# Side-chain replacements in a minibinder against a YopX family protein

The site on this YopX family protein from Streptococcus equi poses a mixed chemical problem. It offers a strand edge with backbone groups available for hydrogen bonding, beside hydrophobic side chains interspersed with lysine, arginine and glutamate. A binder has to cover the nonpolar surface while leaving the charges either solvated or paired.

Target sequence: MNKEFRVWDSLCKEMNLVEIINYEDSKIYPFCKEGFKRIMHFDEAVLMQLAYYDDNVVIYDKDILRDSNSGKLGVVVYSYKHCVWKVITQTKDELLFDWLDCDVVGNAYENPELLKGIW

Starting minibinder, 66 residues: MWIATTEDGTRARLRVFRDGDGEIAVELARPDEPPSPEDIDDPALARAVLERLFSNFPVTSVEPAR

Modelled complex:
Amino acid sequence: MNKEFRVWDSLCKEMNLVEIINYEDSKIYPFCKEGFKRIMHFDEAVLMQLAYYDDNVVIYDKDILRDSNSGKLGVVVYSYKHCVWKVITQTKDELLFDWLDCDVVGNAYENPELLKGIW
Amino acid sequence: MWIATTEDGTRARLRVFRDGDGEIAVELARPDEPPSPEDIDDPALARAVLERLFSNFPVTSVEPAR
């Protein structure tokens, strides 16, 4: 089972796990869920890469994290300039590795209301 | 072929079919896409799949295309 990506379906407003990304037909084939699967063309979909995982937490691109100590919110993004995963907060950008004592409280696509306090 | 209409009036053409492994799949149809032998010909089954697909996003109608 490939967990390297999840995909947001812009039409159906639903998050799915990706089985196959097929560049020949420009389609994303998610894993079957509840007896069917919604095959997406590339322009219908937002792919989000797995940023970090361990026994306690799984974090994807555009996840919204709450720091366990401060309660501060931040959103996970990849910095191509610095080649590193960062957490964007209202005040500054921080390294994802400094945020691993956290809860995943949502993501930018399912919970856009949480972004109001961040950007 | 099916038409889903959202509350804001957006319309999507959808193909409900069985893939090569026999699993039910749903895909946006191209404007000129012809019918195919893989298309589900049980309207109750196809409608149930589409209603489940849109359960997180309200649609005003899901109907077979003309």

Nothing here is measured in a laboratory: all structures and effects come from computational prediction.

In the starting model, the binder's third strand pairs with the target, the backbones of I24 and V26 hydrogen bonding to the strand that carries target K37 and I39. Binder D19 and E23 form salt bridges with target K37, and binder E27 with target K27. The binder's helix sets V49, R52 and L53 against target F36, and F54 against target L11 and C12.

## Step 1. Positions 27 and 53

Replacing E with N at position 27 and L with M at position 53 gives a large predicted loss. Binder E27, in the third strand, pairs with target K27 and lies against I39, while the helix residue L53 meets target C12, F36 and R38. The variant cannot be placed reliably on the target. Losing the charge pair is a plausible cause, but the more flexible methionine may also contribute.

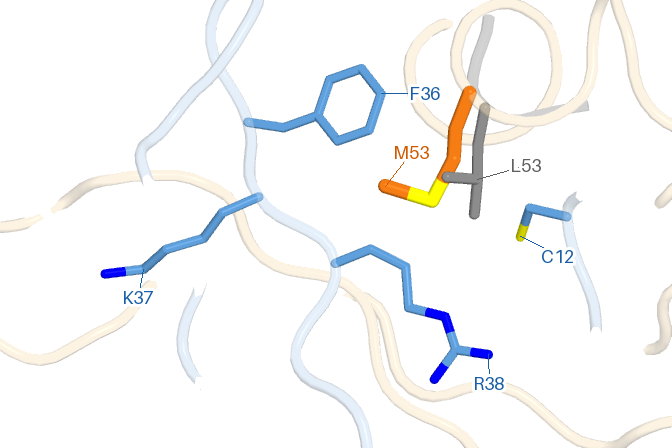
L to M at position 53, overlaid on the earlier pose near target C12, F36 and R38, with the old side chain gray, the new one orange and target residues blue. Dashes in these pictures mark polar contacts in a single prediction; the text follows the consensus of the predictions, so the two can differ.

## Step 2. Positions 12 and 28

With A to V at position 12 and L to V at position 28, computed binding goes up. In the second strand, V12 keeps alanine's contact with target L11. In the third, V28 still touches target E44 but no longer reaches L11, and binder E27 stops packing against target K27. One side chain grows as the other shrinks, which may improve the fit around target L11, and valine generally suits strands. Neither replacement can be credited alone, and both are carried forward.

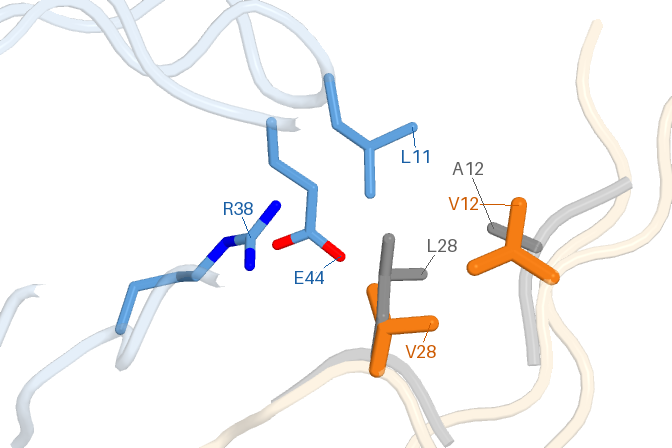
L to V at position 28 and A to V at position 12, with target L11, R38 and E44.

## Step 3. Positions 17 and 52

F to L at position 17 and R to Q at position 52 are together predicted to destabilize the complex greatly. In the best design so far, F17 of the second strand only grazes target I39, whereas R52 of the helix rests on target E34 and F36. No dependable model of the variant complex emerges. Glutamine is shorter and uncharged, so it may suit that acidic and aromatic pair poorly, although F17 could matter to the binder's own fold.

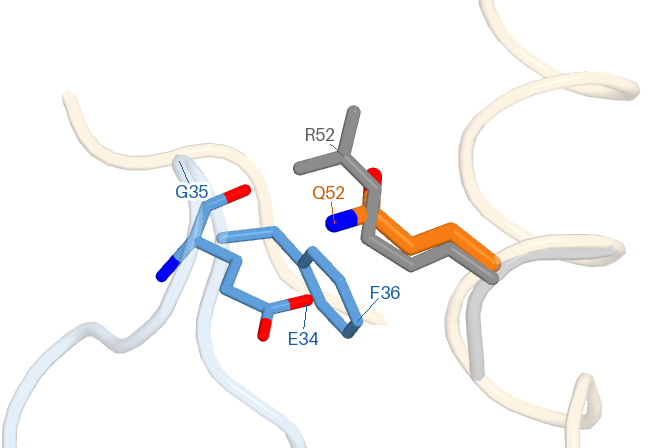
R to Q at position 52, superimposed on the earlier pose beside target E34, G35 and F36.

## Step 4. Positions 30 and 53

R to E at position 30 with L to I at position 53 sends computed binding sharply down. The loop residue R30 hydrogen bonds to target H41, and binder L53 sits against target C12, F36 and R38. The variant's placement is uncertain, so its contacts cannot be read. Either the charge reversal or the beta-branched isoleucine, less favorable in a helix than leucine, could be responsible.

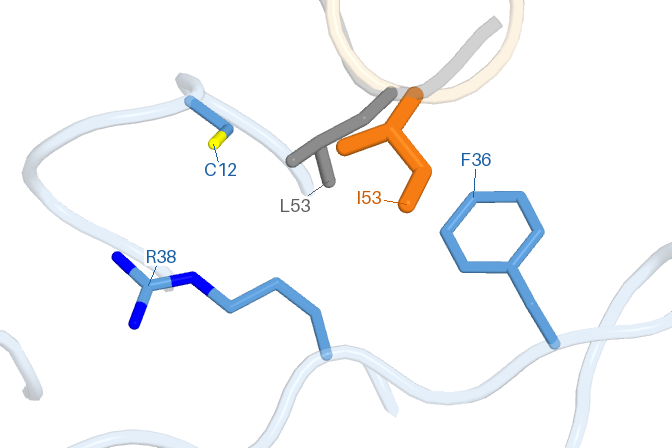
L to I at position 53, laid over the earlier pose with target C12, F36 and R38.

## Step 5. Positions 52 and 57

R to K at position 52 and F to V at position 57 yield a predicted gain. Lysine preserves the positive charge and the contact with target F36, though it gives up arginine's contact with target E34. In the loop after the helix, valine touches target C12 and K13 just as phenylalanine does. A ring therefore seems unnecessary there, but the contacts do not explain the gain. Both replacements join the best design so far.

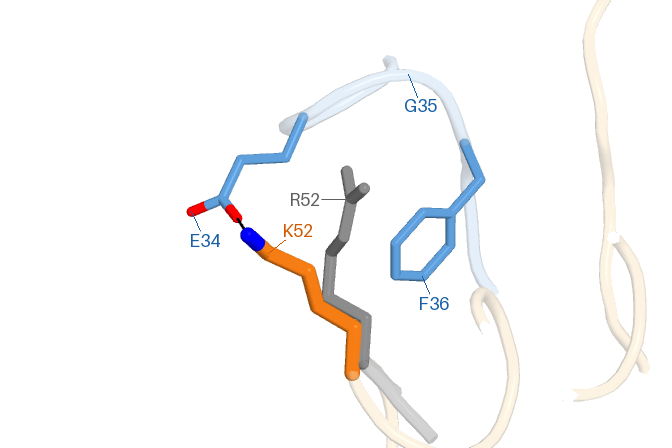
R to K at position 52, with target E34, G35 and F36.

## Step 6. Positions 52 and 57

Changing K to W at position 52 and V to I at position 57 produces a large predicted loss. Beforehand, binder K52 lies on target F36, and binder V57 on target C12 and K13. Afterward, the model finds no convincing arrangement. Exchanging a flexible cation for a bulky indole is the more drastic change and the likelier cause, but its effect is not isolated.

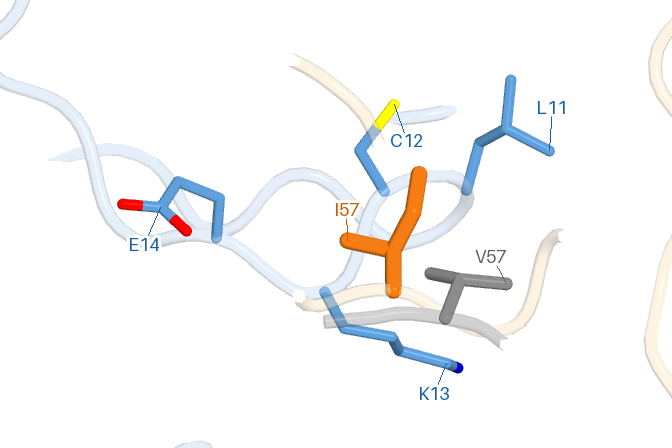
V to I at position 57, overlaid on the earlier pose near target L11, C12, K13 and E14.

## Step 7. Positions 24 and 49

After I to D at position 24 and V to L at position 49, computed binding goes down. In the third strand, D24 retains the backbone hydrogen bond to target K37 but loses isoleucine's packing against target F36. On the helix, L49 touches that ring as valine does. The loss plausibly comes from putting a carboxylate where a hydrophobic side chain helps cover the ring.

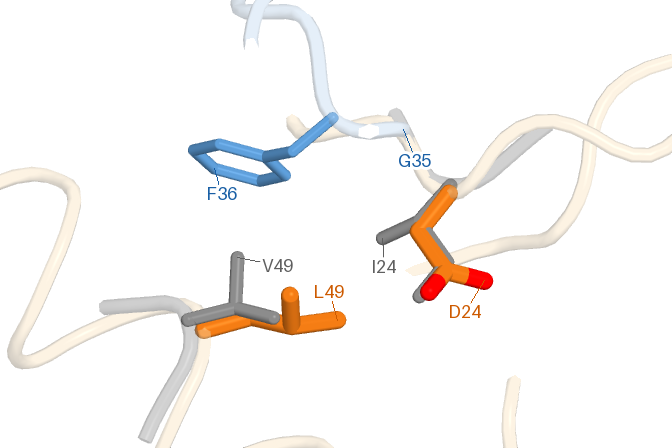
I to D at position 24 and V to L at position 49, with target G35 and F36.

## Step 8. Positions 53 and 56

L to Y at position 53 and N to W at position 56 are predicted to destabilize the complex severely. Y53 keeps leucine's partners and adds target L11 and a backbone hydrogen bond to target R38. At loop position 56, the hydrogen bond shifts from the backbone of target K13 to that of C12, and tryptophan touches both residues.

Elsewhere, binder F17, D21 and R30 gain interactions with target I39, K37 and H41, respectively. However, binder F54 loses target C12, and binder V57 loses target C12 and K13. The large rings may displace their neighbors from this patch, so new contacts need not mean a better fit.

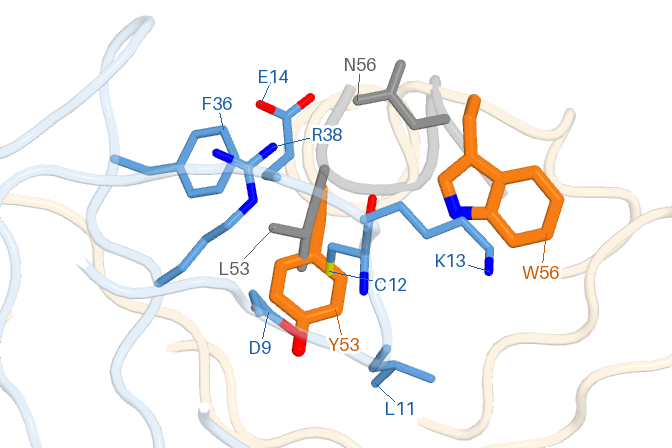
L to Y at position 53 and N to W at position 56, with target L11, C12, K13, F36 and R38.

## Step 9. Positions 19 and 27

D to S at position 19 plus E to R at position 27 brings a large predicted loss. Binder D19, in the second strand, pairs with target K37, and binder E27 with target K27. The variant, which has no trustworthy pose, removes both carboxylates and introduces a cation where a target lysine lies close. Poorer charge complementarity is a reasonable inference, consistent with step 1.

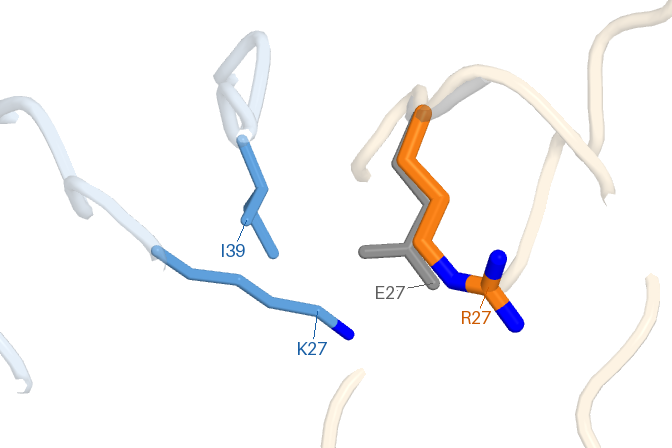
E to R at position 27, superimposed on the earlier pose with target K27 and I39.

## Step 10. Positions 26 and 57

With V to E at position 26 and V to W at position 57, computed binding falls steeply. Binder V26 makes backbone hydrogen bonds to target K37 and I39, and binder V57 contacts target C12 and K13. The new contacts cannot be assigned with confidence. Glutamate has the same backbone groups but favors strands less, so it may unsettle the pairing, while tryptophan may fit the loop poorly.

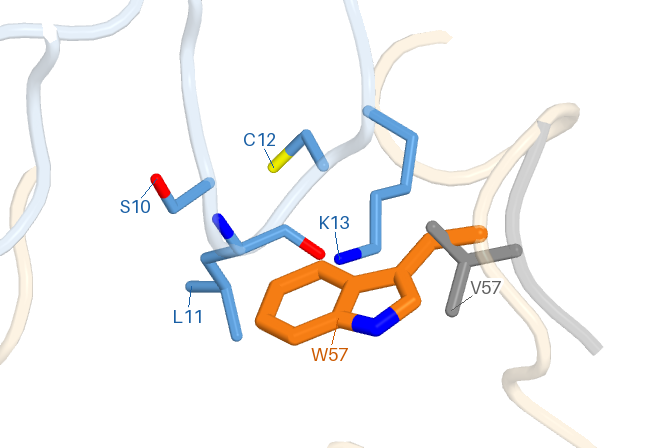
V to W at position 57, laid over the earlier pose near target S10, L11, C12 and K13.

## Step 11. Positions 28 and 54

V to K at position 28 and F to I at position 54 result in a predicted loss. Like valine, K28 makes a backbone hydrogen bond to target H41 and touches E44. On the helix, I54 has no persistent contact, whereas phenylalanine covers target L11 and C12. Binder E27 gains contacts with target K27 and H41, but these apparently do not make up for uncovering the hydrophobic patch.

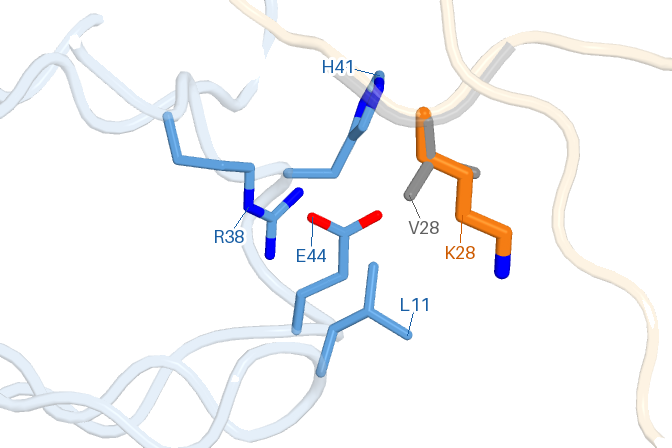
V to K at position 28, with target L11, R38, H41 and E44.

## Step 12. Positions 23 and 53

E to D at position 23 combined with L to H at position 53 is predicted to destabilize the complex strongly. Binder E23, in the third strand, lies against target C32 and pairs with K37, while binder L53 meets target C12, F36 and R38. The variant is not docked with any certainty. Aspartate keeps the charge with less reach, and histidine brings polarity to a largely nonpolar contact, so either could contribute.

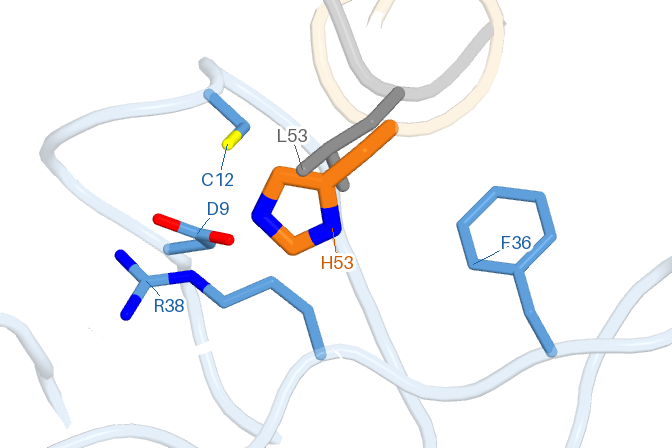
L to H at position 53, overlaid on the earlier pose with target D9, C12, F36 and R38.

## Step 13. Positions 49 and 53

V to L at position 49 and L to A at position 53 leave computed binding about unchanged. Both new side chains touch target F36, but alanine no longer reaches target C12 or R38. Binder I24 gains a backbone hydrogen bond with target G35. A large side chain at 53 thus appears dispensable, at least alongside L49. The tolerance of L49 here also points toward D24 as the liability in step 7. Neither replacement is kept.

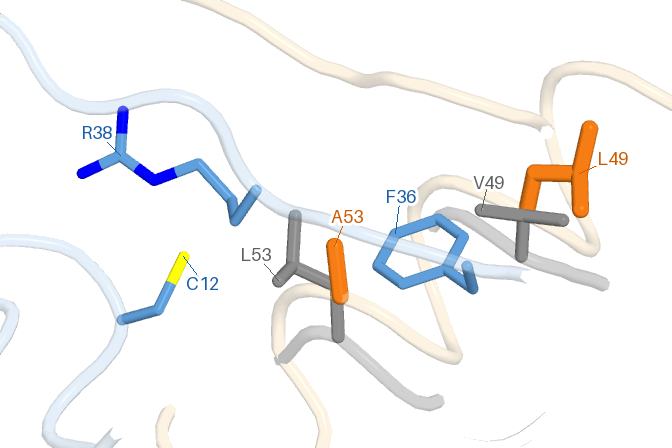
L to A at position 53 and V to L at position 49, with target C12, F36 and R38.

## Step 14. Positions 49 and 57

V to S at position 49 and V to Y at position 57 cause a large predicted loss. Binder V49 helps cover target F36, and binder V57 adjoins target C12 and K13. No reliable pose shows what replaces these contacts. A small polar serine probably covers the ring poorly, and tyrosine restores bulk removed in step 5, but their shares cannot be separated.

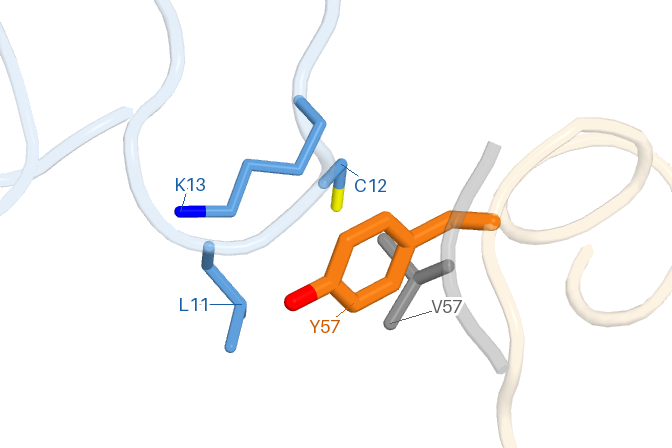
V to Y at position 57, superimposed on the earlier pose near target L11, C12 and K13.

## Step 15. Positions 23 and 53

E to F at position 23 and L to F at position 53 lower computed binding. F23 lies against target C32, G35 and K37 but cannot form glutamate's salt bridge. F53 keeps target F36 and R38 while trading C12 for K37. Binder I24 gains a backbone hydrogen bond with target G35, yet binder V12 and N56 lose their packing on target L11 and K13, respectively. The added bulk may tilt the binder away from that segment.

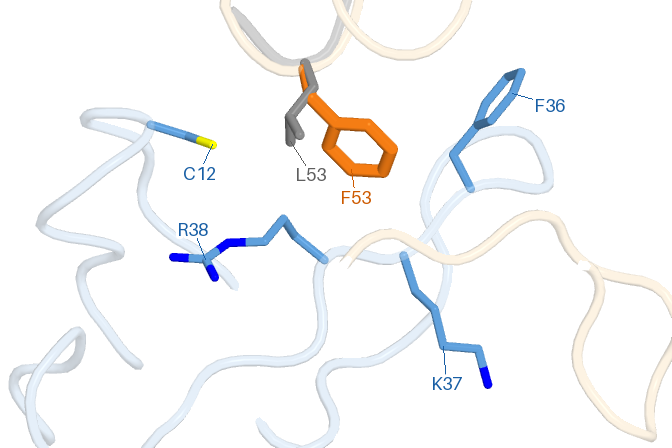
L to F at position 53, with target C12, F36, K37 and R38.

## Step 16. Positions 23 and 57

E to S at position 23 and V to N at position 57 are predicted to stabilize the complex. Serine gives up the salt bridge to target K37 and only brushes target C32, G35 and K37. Asparagine keeps valine's contacts with target C12 and K13 and adds a hydrogen bond to the backbone of target L11.

Binder D21 now pairs with target K37, binder D19 packs against that lysine, and binder D8 pairs with target K13. Binder L53 loses target C12 and R38. The new polar interactions may outweigh those surrendered, although neither replacement is tested alone. Both are kept.

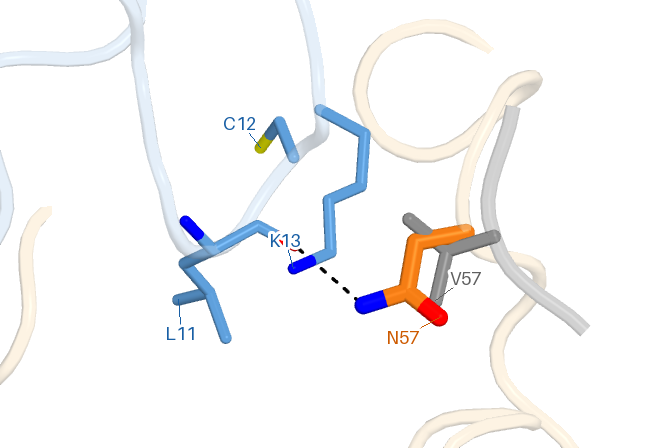
V to N at position 57, with target L11, C12 and K13.

## The resulting design

The best design overall comes from step 16 and shows a large predicted gain over the start, with a confidently modelled interface. It carries A to V at position 12, E to S at 23, L to V at 28, R to K at 52 and F to N at 57.

Final sequence: MWIATTEDGTRVRLRVFRDGDGSIAVEVARPDEPPSPEDIDDPALARAVLEKLFSNNPVTSVEPAR

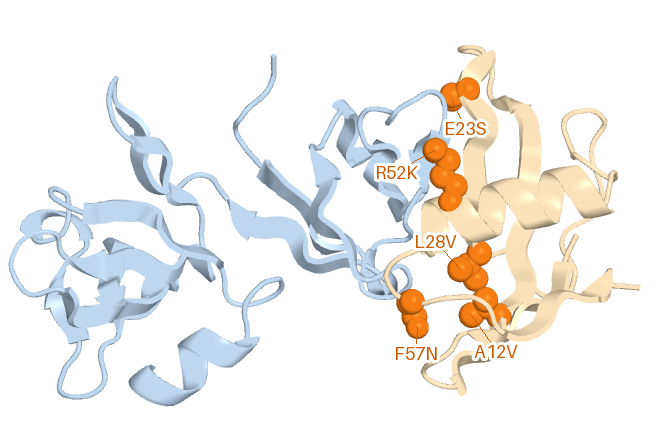
The whole final complex, with the target pale blue, the binder pale orange and side chains that differ from the start as orange spheres.

## What this target wants from a binder

The predictions favor a binder strand that pairs through positions 24 and 26 with the backbone of target G35, K37 and I39. Around it they favor hydrophobic cover: binder I24, V49 and L53 on target F36, binder F54 on target L11 and C12, and binder V12 on target L11. Compact valine also serves at position 28, beside target H41 and E44.

Complementary charges surround these patches. In the final model, binder D19 and D21 pair with target K37, binder E27 with target K27, and binder D8 with target K13. Binder K52 pairs with target E34 while lying on F36. Small amides at binder positions 56 and 57 hydrogen bond to the target backbone, and position 23 can be small and neutral.

Because every replacement is tested with another, the cautions remain inferences. The predictions disfavor losing the acid at binder position 27, the cation at 52 or the ring at 54. They also disfavor polar side chains at 24, 26 and 49, and bulky rings at 53, 56 and 57.